# Reshaping a nanobody against an archaeal MIP18 family-like protein

A phenylalanine in a short Pro-Phe-Cys-Pro loop marks one side of this site, with a pair of methionines and two helices nearby. The target is a MIP18 family-like domain-containing protein from Candidatus Bathyarchaeota, and the binder is a nanobody. Every structure and binding effect here was computed, not measured.

Target sequence: MPAVPSELGELEKAVREAVGKLLDPETGLTFEEMGIIKDVKVQGRSVEVVYRPTSPFCPIALRLGLDIRRAVEAIEGVESVKVVCVEHMMADAINRVVNKERKGKR

Starting nanobody: QVQLVETGGGLVQPGGSLKLSCAASGSISSFDFLGWYRQAPGKQRELVATMIDDGKIFSEDSVKGRFTISRDNAKNTVYLQMNSLKPEDTAVYYCNAIRVGRRLEDYWGQGTQVTVSS

Structure prediction before any mutation:
């Protein structure tokens, strides 16, 4: 196994950088520039990212969450990812779909 | 690979109705999102109506009460019933289907034109 980021702060920083660089296809701005990422929580090799679409009616809110999940799953040392959409009228449905079980990073 | 083909568009007068169909080349029963989007000239594509999580429905406010998404799994077809059409509904309408499994599967049709004009 390649070495994971060795500290919780290192992994959190890697996660924040990865998801912050994602682009919103409608604006061309990064998620960091738009303030979409609300929180990153790291516990061991498990990562939770909380995001808020730019409006409660955002039509691409599911896609934003899926892009976040994919970006975090690509980070070495991450074993599980939970993505939480907040402040969206379909948040509960989005959260069920985005977090469906699938092959994790191994 | 699933292909989606939209039909049912056309020219209609204000107040009229149209029913759009989106025929899939494979089963649609396992998809997590089935949706209709539209794009008017010079505007970004916007969500119109979606069916999520085995039947939960969301419709955009400007079409709520007028447009209804539905599906027929036996025919592998998604529908958009459009009533009380207005000139501002003029757009190309696209069908979208998303399945989240081992890979993200995100399929789009090529679109069907709806023109509402007197």
């Amino acid at each position: 196994m390649p070495a994971v980021p060795s500290e919780l702060g290192e992994l959190e920083k890697a996660v924040r950088e990865a998801v912050g660089k994602l682009l919103d296809p409608e604006t061309g701005l990064t998620f960091e520039e738009m303030g979409i990422i609300k929180d990153v929580k790291v516990q061991g090799r498990s990562v939770e990212v909380v995001y808020r679409p730019t409006s409660p009616f955002c039509p691409i809110a599911l896609r934003l969450g899926l892009d976040i999940r994919r970006a975090v799953e690509a980070i070495e040392g991450v074993e599980s990812v939970k993505v939480v959409c907040v402040e969206h009228m379909m948040a509960d449905a989005i959260n069920r779909v985005v977090n469906k079980e699938r092959k994790g990073k191994r | 690979q699933v292909q989606l083909v939209e039909t049912g568009g056309g020219l209609v007068q204000p107040g009229g109705s149209l029913k759009l169909s989106c025929a899939a080349s494979g089963s649609i029963s396992s998809f997590d999102f089935l949706g209709w989007y539209r794009q008017a000239p010079g505007k970004q594509r916007e969500l119109v109506a979606t069916m999520i999580d085995d039947g939960k429905i969301f419709s955009e406010d400007s079409v709520k009460g007028r447009f209804t998404i539905s599906r027929d799994n036996a025919k592998n077809t998604v529908y958009l019933q459009m009533n009380s059409l207005k000139p501002e509904d003029t757009a190309v309408y696209y069908c979208n289907a998303i399945r989240v499994g081992r890979r993200l599967e995100d399929y789009w049709g090529q679109g069907t034109q709806v023109t509402v004009s007197s």

Residues are numbered sequentially along each chain, without an antibody numbering scheme. Each step mutated the current lead, the best design up to that point, and was compared with it.

## Step 1: Positions 52, 56, 98 and 101

The nanobody took four mutations: isoleucine 52 to threonine and lysine 56 to glycine in CDR2, with isoleucine 98 to threonine and glycine 101 to isoleucine in CDR3. It was predicted to bind more readily and became the current lead.

Ile52 had rested against the target's Met90 and Ala93, which Thr52 only brushed. Gly56 removed a positive charge near the target's Arg96, plausibly easing repulsion. Positions 98 and 101 stayed marginal. The binder's Phe33 gained the target's Met90, Ala93 and Ile94, while its Asp106 lost a salt bridge to the target's Arg63. No single mutation could be credited from this step.

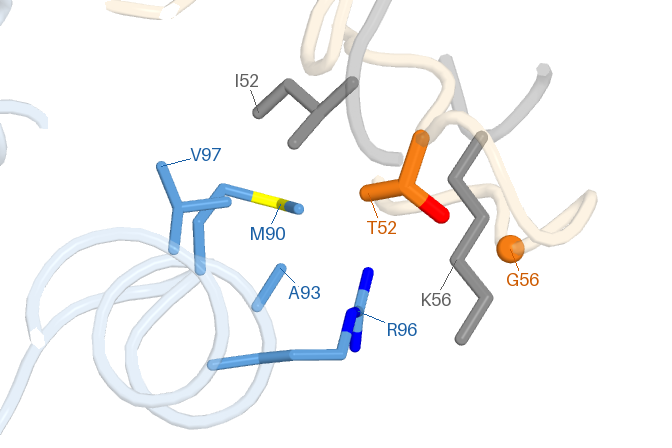
Isoleucine 52 to threonine and lysine 56 to glycine near the target's Met90, Ala93, Arg96 and Val97, with old side chains gray, new ones orange and target residues blue. Dashes in these pictures mark polar contacts in a single prediction; only those that persist from model to model count as bonds in the text.

## Step 2: Position 52

Changing threonine 52 back to isoleucine was predicted to reduce affinity. Threonine had lightly touched the target's Met90, Ala93 and Arg96, whereas the variant could not be placed with confidence. The smaller, more polar side chain seemed to suit this background, and it stayed.

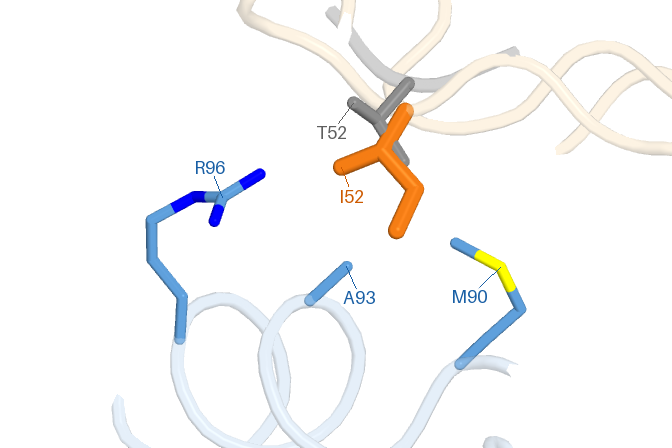
Threonine 52 to isoleucine, laid onto the earlier pose, beside the target's Met90, Ala93 and Arg96.

## Step 3: Position 33

Mutating phenylalanine 33 to valine, in CDR1, left the modelled interaction about as strong. The ring had spanned a hydrophobic patch formed by the target's Leu62, Met90, Ala93, Ile94 and Val97. Valine kept only Leu62, but the nanobody adopted a different pose, which may have compensated. The lead kept Phe33.

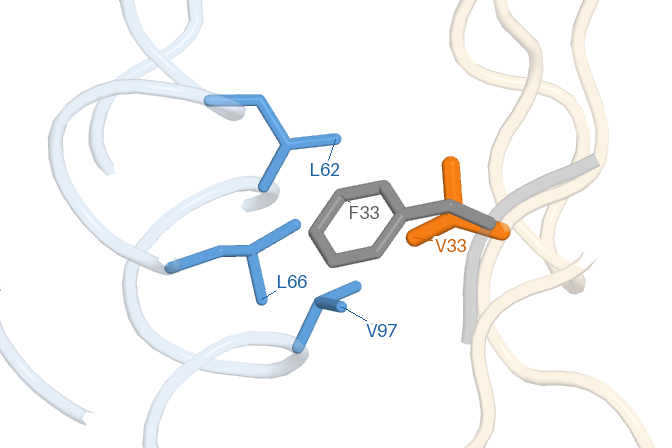
Phenylalanine 33 to valine, with the old binder laid onto the new pose, near the target's Leu62, Leu66 and Val97.

## Step 4: Position 33

With phenylalanine 33 changed to methionine, the nanobody was predicted to bind far less readily. No reliable pose replaced the ring's fit against the patch. Methionine is hydrophobic but flexible, so greasiness alone was apparently insufficient here.

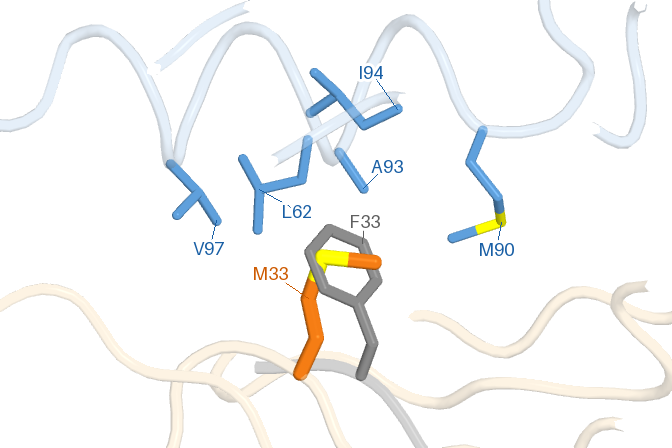
Phenylalanine 33 to methionine beside the target's Leu62, Met90, Ala93, Ile94 and Val97.

## Step 5: Position 33

Phenylalanine 33 to asparagine was predicted to cut affinity sharply. The binding mode again became uncertain. A polar amide would probably find few hydrogen-bond partners among the nonpolar side chains that the ring had covered.

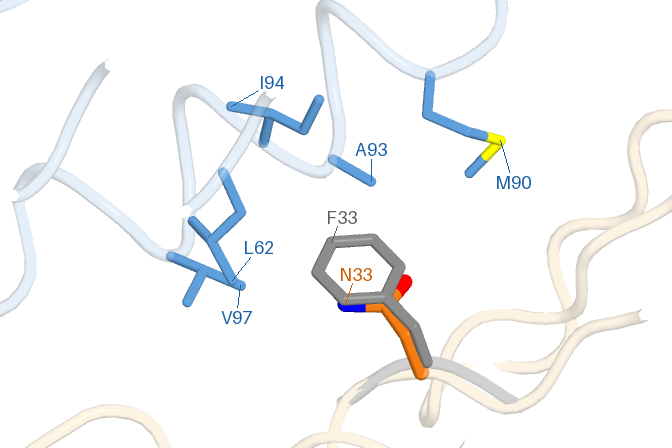
Phenylalanine 33 to asparagine, laid onto the earlier pose, near the target's Leu62, Met90, Ala93, Ile94 and Val97.

## Step 6: Positions 33, 52, 98 and 102

Together, phenylalanine 33 to proline, threonine 52 to arginine, threonine 98 to serine and arginine 102 to alanine greatly weakened the modelled interaction. No dependable pose emerged. The binder's Thr98 and Arg102, in CDR3, had only grazed the target. Losing the ring or placing a positive charge near the target's Arg96 could have hurt, but the effects could not be separated.

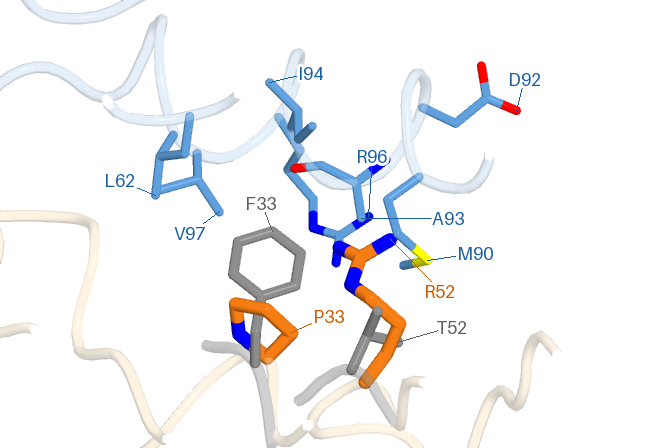
Phenylalanine 33 to proline and threonine 52 to arginine, laid onto the earlier pose, near the target's Leu62, Met90, Ala93 and Arg96.

## Step 7: Position 58

After phenylalanine 58 in CDR2 became leucine, the nanobody was expected to bind much less readily. The ring had leaned on the target's Met90, and the variant had no trustworthy placement. Leucine is also nonpolar, so that contact did not explain the size of the drop.

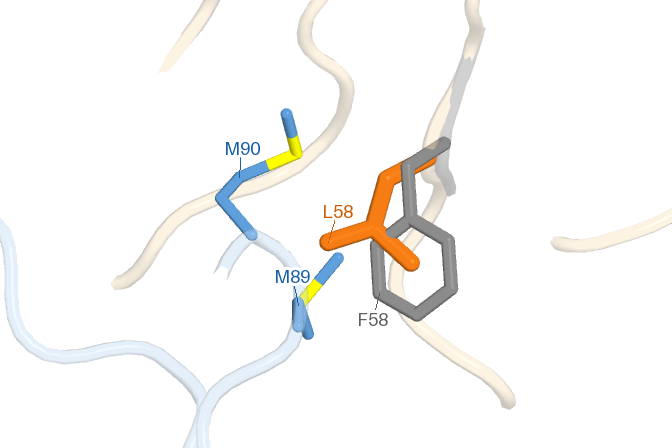
Phenylalanine 58 to leucine, laid onto the earlier pose, beside the target's Met89 and Met90.

## Step 8: Position 98

Threonine 98 to serine, on its own, was predicted to preserve affinity. Both residues just reached the target's Leu62, so the lost methyl group probably did little. Contacts appeared from the binder's Asp54 to the target's Arg96 and from its Val100 to the target's Leu66, without a net benefit. Thr98 stayed.

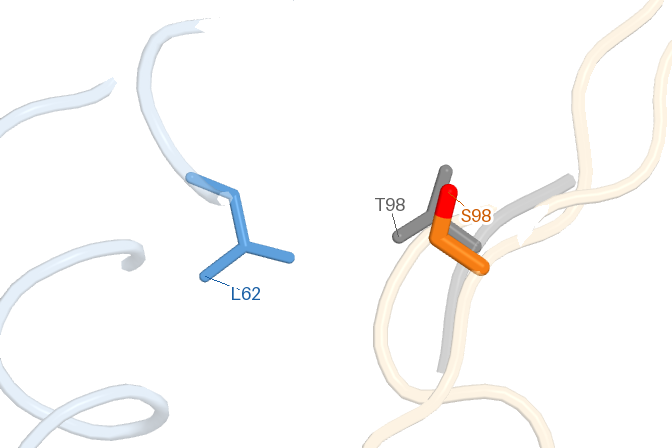
Threonine 98 to serine near the target's Leu62.

## Step 9: Position 32

Aspartate 32 to histidine, in CDR1, left the computed interaction essentially unchanged. Histidine kept the contact with the target's Val97 but gave up the salt bridge to its Lys100. The binder's Asp54 gained the target's Arg96, while its Val100 lost the target's Val97. The bridge seemed dispensable, though the lead retained it.

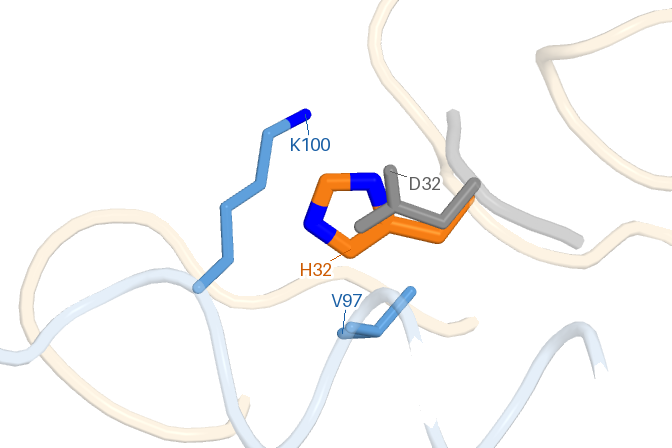
Aspartate 32 to histidine beside the target's Val97 and Lys100.

## Step 10: Position 103

With arginine 103 in CDR3 changed to glycine, the nanobody was predicted to bind more readily, and it became the current lead.

Neither residue touched the target consistently, so the effect was presumably indirect, perhaps through loop flexibility or reduced positive charge. The framework's Tyr37 traded the target's Pro59 for Phe57 and a hydrogen bond to the Cys58 backbone. The binder's Phe33 traded the target's Val97 for Cys58, and its Leu47 lost a backbone hydrogen bond with the target's Phe57.

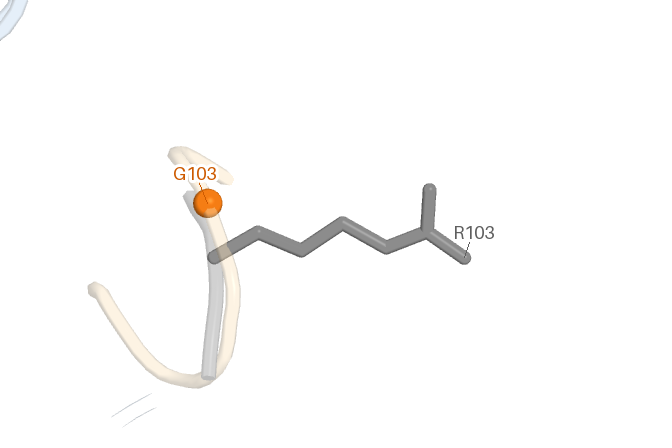
Arginine 103 to glycine, with no target residue close enough to be drawn.

## Step 11: Position 58

Phenylalanine 58 to valine was predicted to enhance affinity, and this variant took over as the current lead.

The ring had contacted the target's Met89 and Met90, while valine kept only Met89. The binder's Phe33 and Tyr37 returned to the target's Val97 and Pro59, dropping their contacts from step 10, and its Glu46 reached the target's Phe57. A compact side chain may have let the framework settle differently. Leucine had been tested before Gly103 arrived, so either shape or background could explain the contrast.

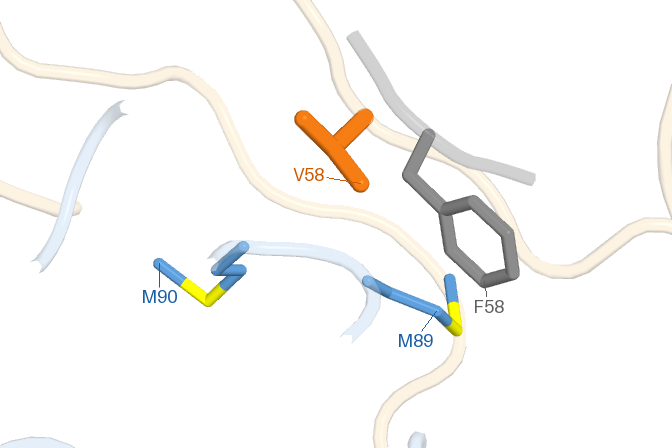
Phenylalanine 58 to valine beside the target's Met89 and Met90.

## Step 12: Position 101

Isoleucine 101 to leucine made no real difference to the modelled interaction. Both isomers merely skimmed the target's Arg102 and Lys103, where their branching probably mattered little. Ile101 stayed.

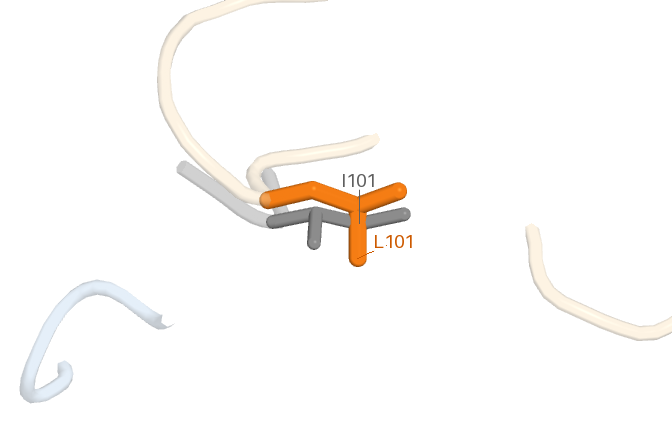
Isoleucine 101 to leucine, with no target residue close enough to be drawn.

## Step 13: Position 104

Once leucine 104 in CDR3 became isoleucine, the nanobody was expected to bind less readily. Both residues lay against the target's Leu62, Arg63 and Leu66, but the binder's Phe33 lost the target's Ile94. Branching nearer the backbone may have disturbed the neighboring packing.

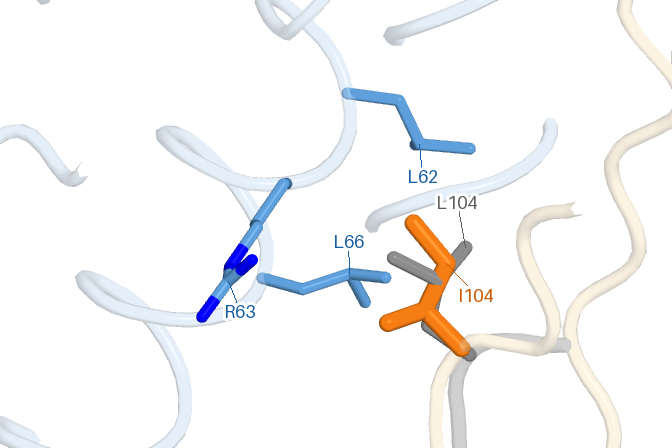
Leucine 104 to isoleucine against the target's Leu62, Arg63 and Leu66.

## Step 14: Position 53

Aspartate 53 to valine, in CDR2, was predicted to lower affinity. Aspartate had formed a salt bridge with the target's Arg96 and touched its Val97, whereas valine made no lasting contact. The negative charge probably mattered beside this arginine.

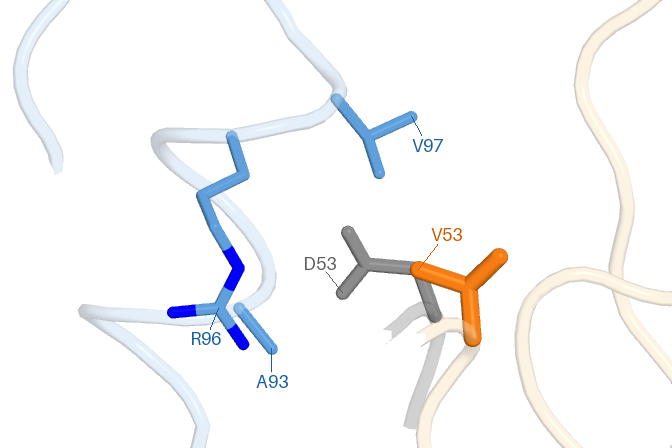
Aspartate 53 to valine near the target's Ala93, Arg96 and Val97.

## Step 15: Position 106

Aspartate 106 to alanine, in CDR3, weakened the computed interaction. The current lead had regained the salt bridge to the target's Arg63, and alanine exchanged it for a contact with Pro59. The binder's Phe33 slipped from the target's Leu62 and Ile94 toward Cys58, while its Tyr37 and Arg45 met the target's Phe57. The bridge may have helped hold the nanobody in register.

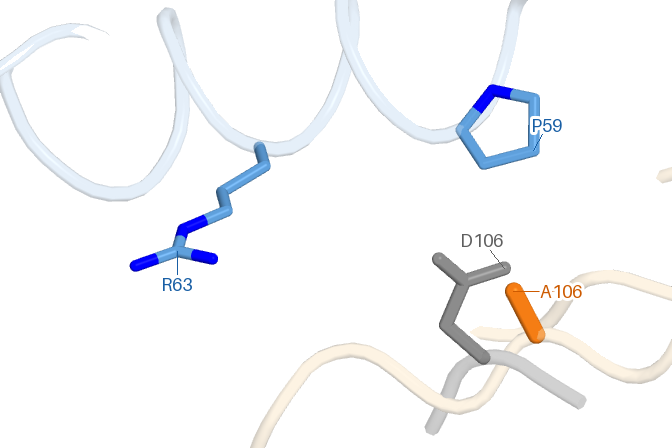
Aspartate 106 to alanine near the target's Pro59 and Arg63.

## Step 16: Position 102

With its arginine 102 changed to tyrosine, the nanobody was predicted to bind as before. The arginine had only brushed the target's own Arg102, while tyrosine settled against the target's Lys103. This peripheral contact apparently added little, and the mutation was not kept.

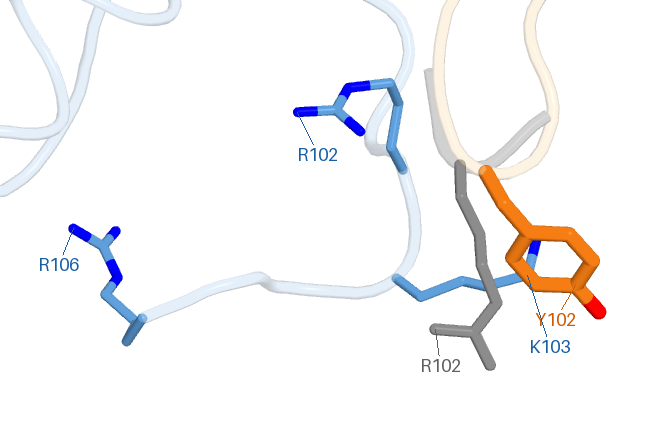
The binder's arginine 102 to tyrosine near the target's Arg102, Lys103 and Arg106.

## What this target wants from a binder

The best design came from step 11 and carried Thr52, Gly56, Val58, Thr98, Ile101 and Gly103. It was predicted to bind far better than the starting nanobody, with a confidently modelled interface.

Final nanobody: QVQLVETGGGLVQPGGSLKLSCAASGSISSFDFLGWYRQAPGKQRELVATMTDDGGIVSEDSVKGRFTISRDNAKNTVYLQMNSLKPEDTAVYYCNATRVIRGLEDYWGQGTQVTVSS

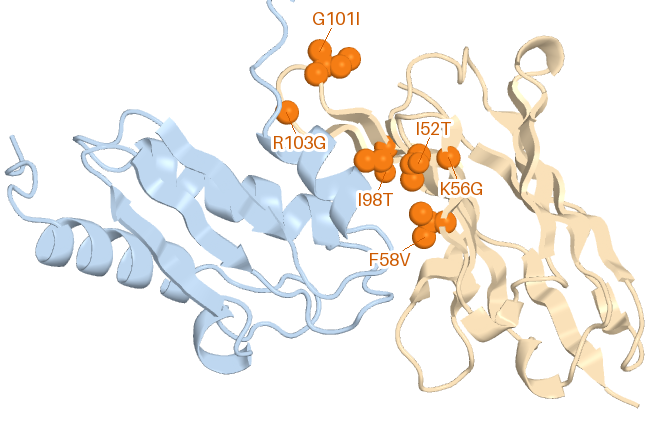
The whole final complex, with the target pale blue, the binder pale orange and side chains that differ from the start as orange spheres.

The predictions favored a hydrophobic center, with the binder's Phe33 across the target's Leu62, Met90, Ala93, Ile94 and Val97, and its Leu104 against the target's Leu62, Arg63 and Leu66. Valine at binder position 33 held level only in a different pose. The framework's Tyr37, Glu46, Leu47, Glu60 and Trp108 met the loop bearing the target's Phe57 and Pro59, though these binder positions were never varied.

Around that center, the predictions favored acidic binder residues facing the target's arginines, Asp53 for Arg96 and Asp106 for Arg63. They also preferred modest side chains in the binder, with threonine at 52, valine at 58 and glycine at 103. Positions 32, 98, 101 and 102 tolerated the single substitutions tried.

The changes to avoid, on these predictions, were methionine or asparagine at 33, isoleucine at 52 or 104, leucine at 58 in the background tested, and nonpolar replacements for Asp53 or Asp106.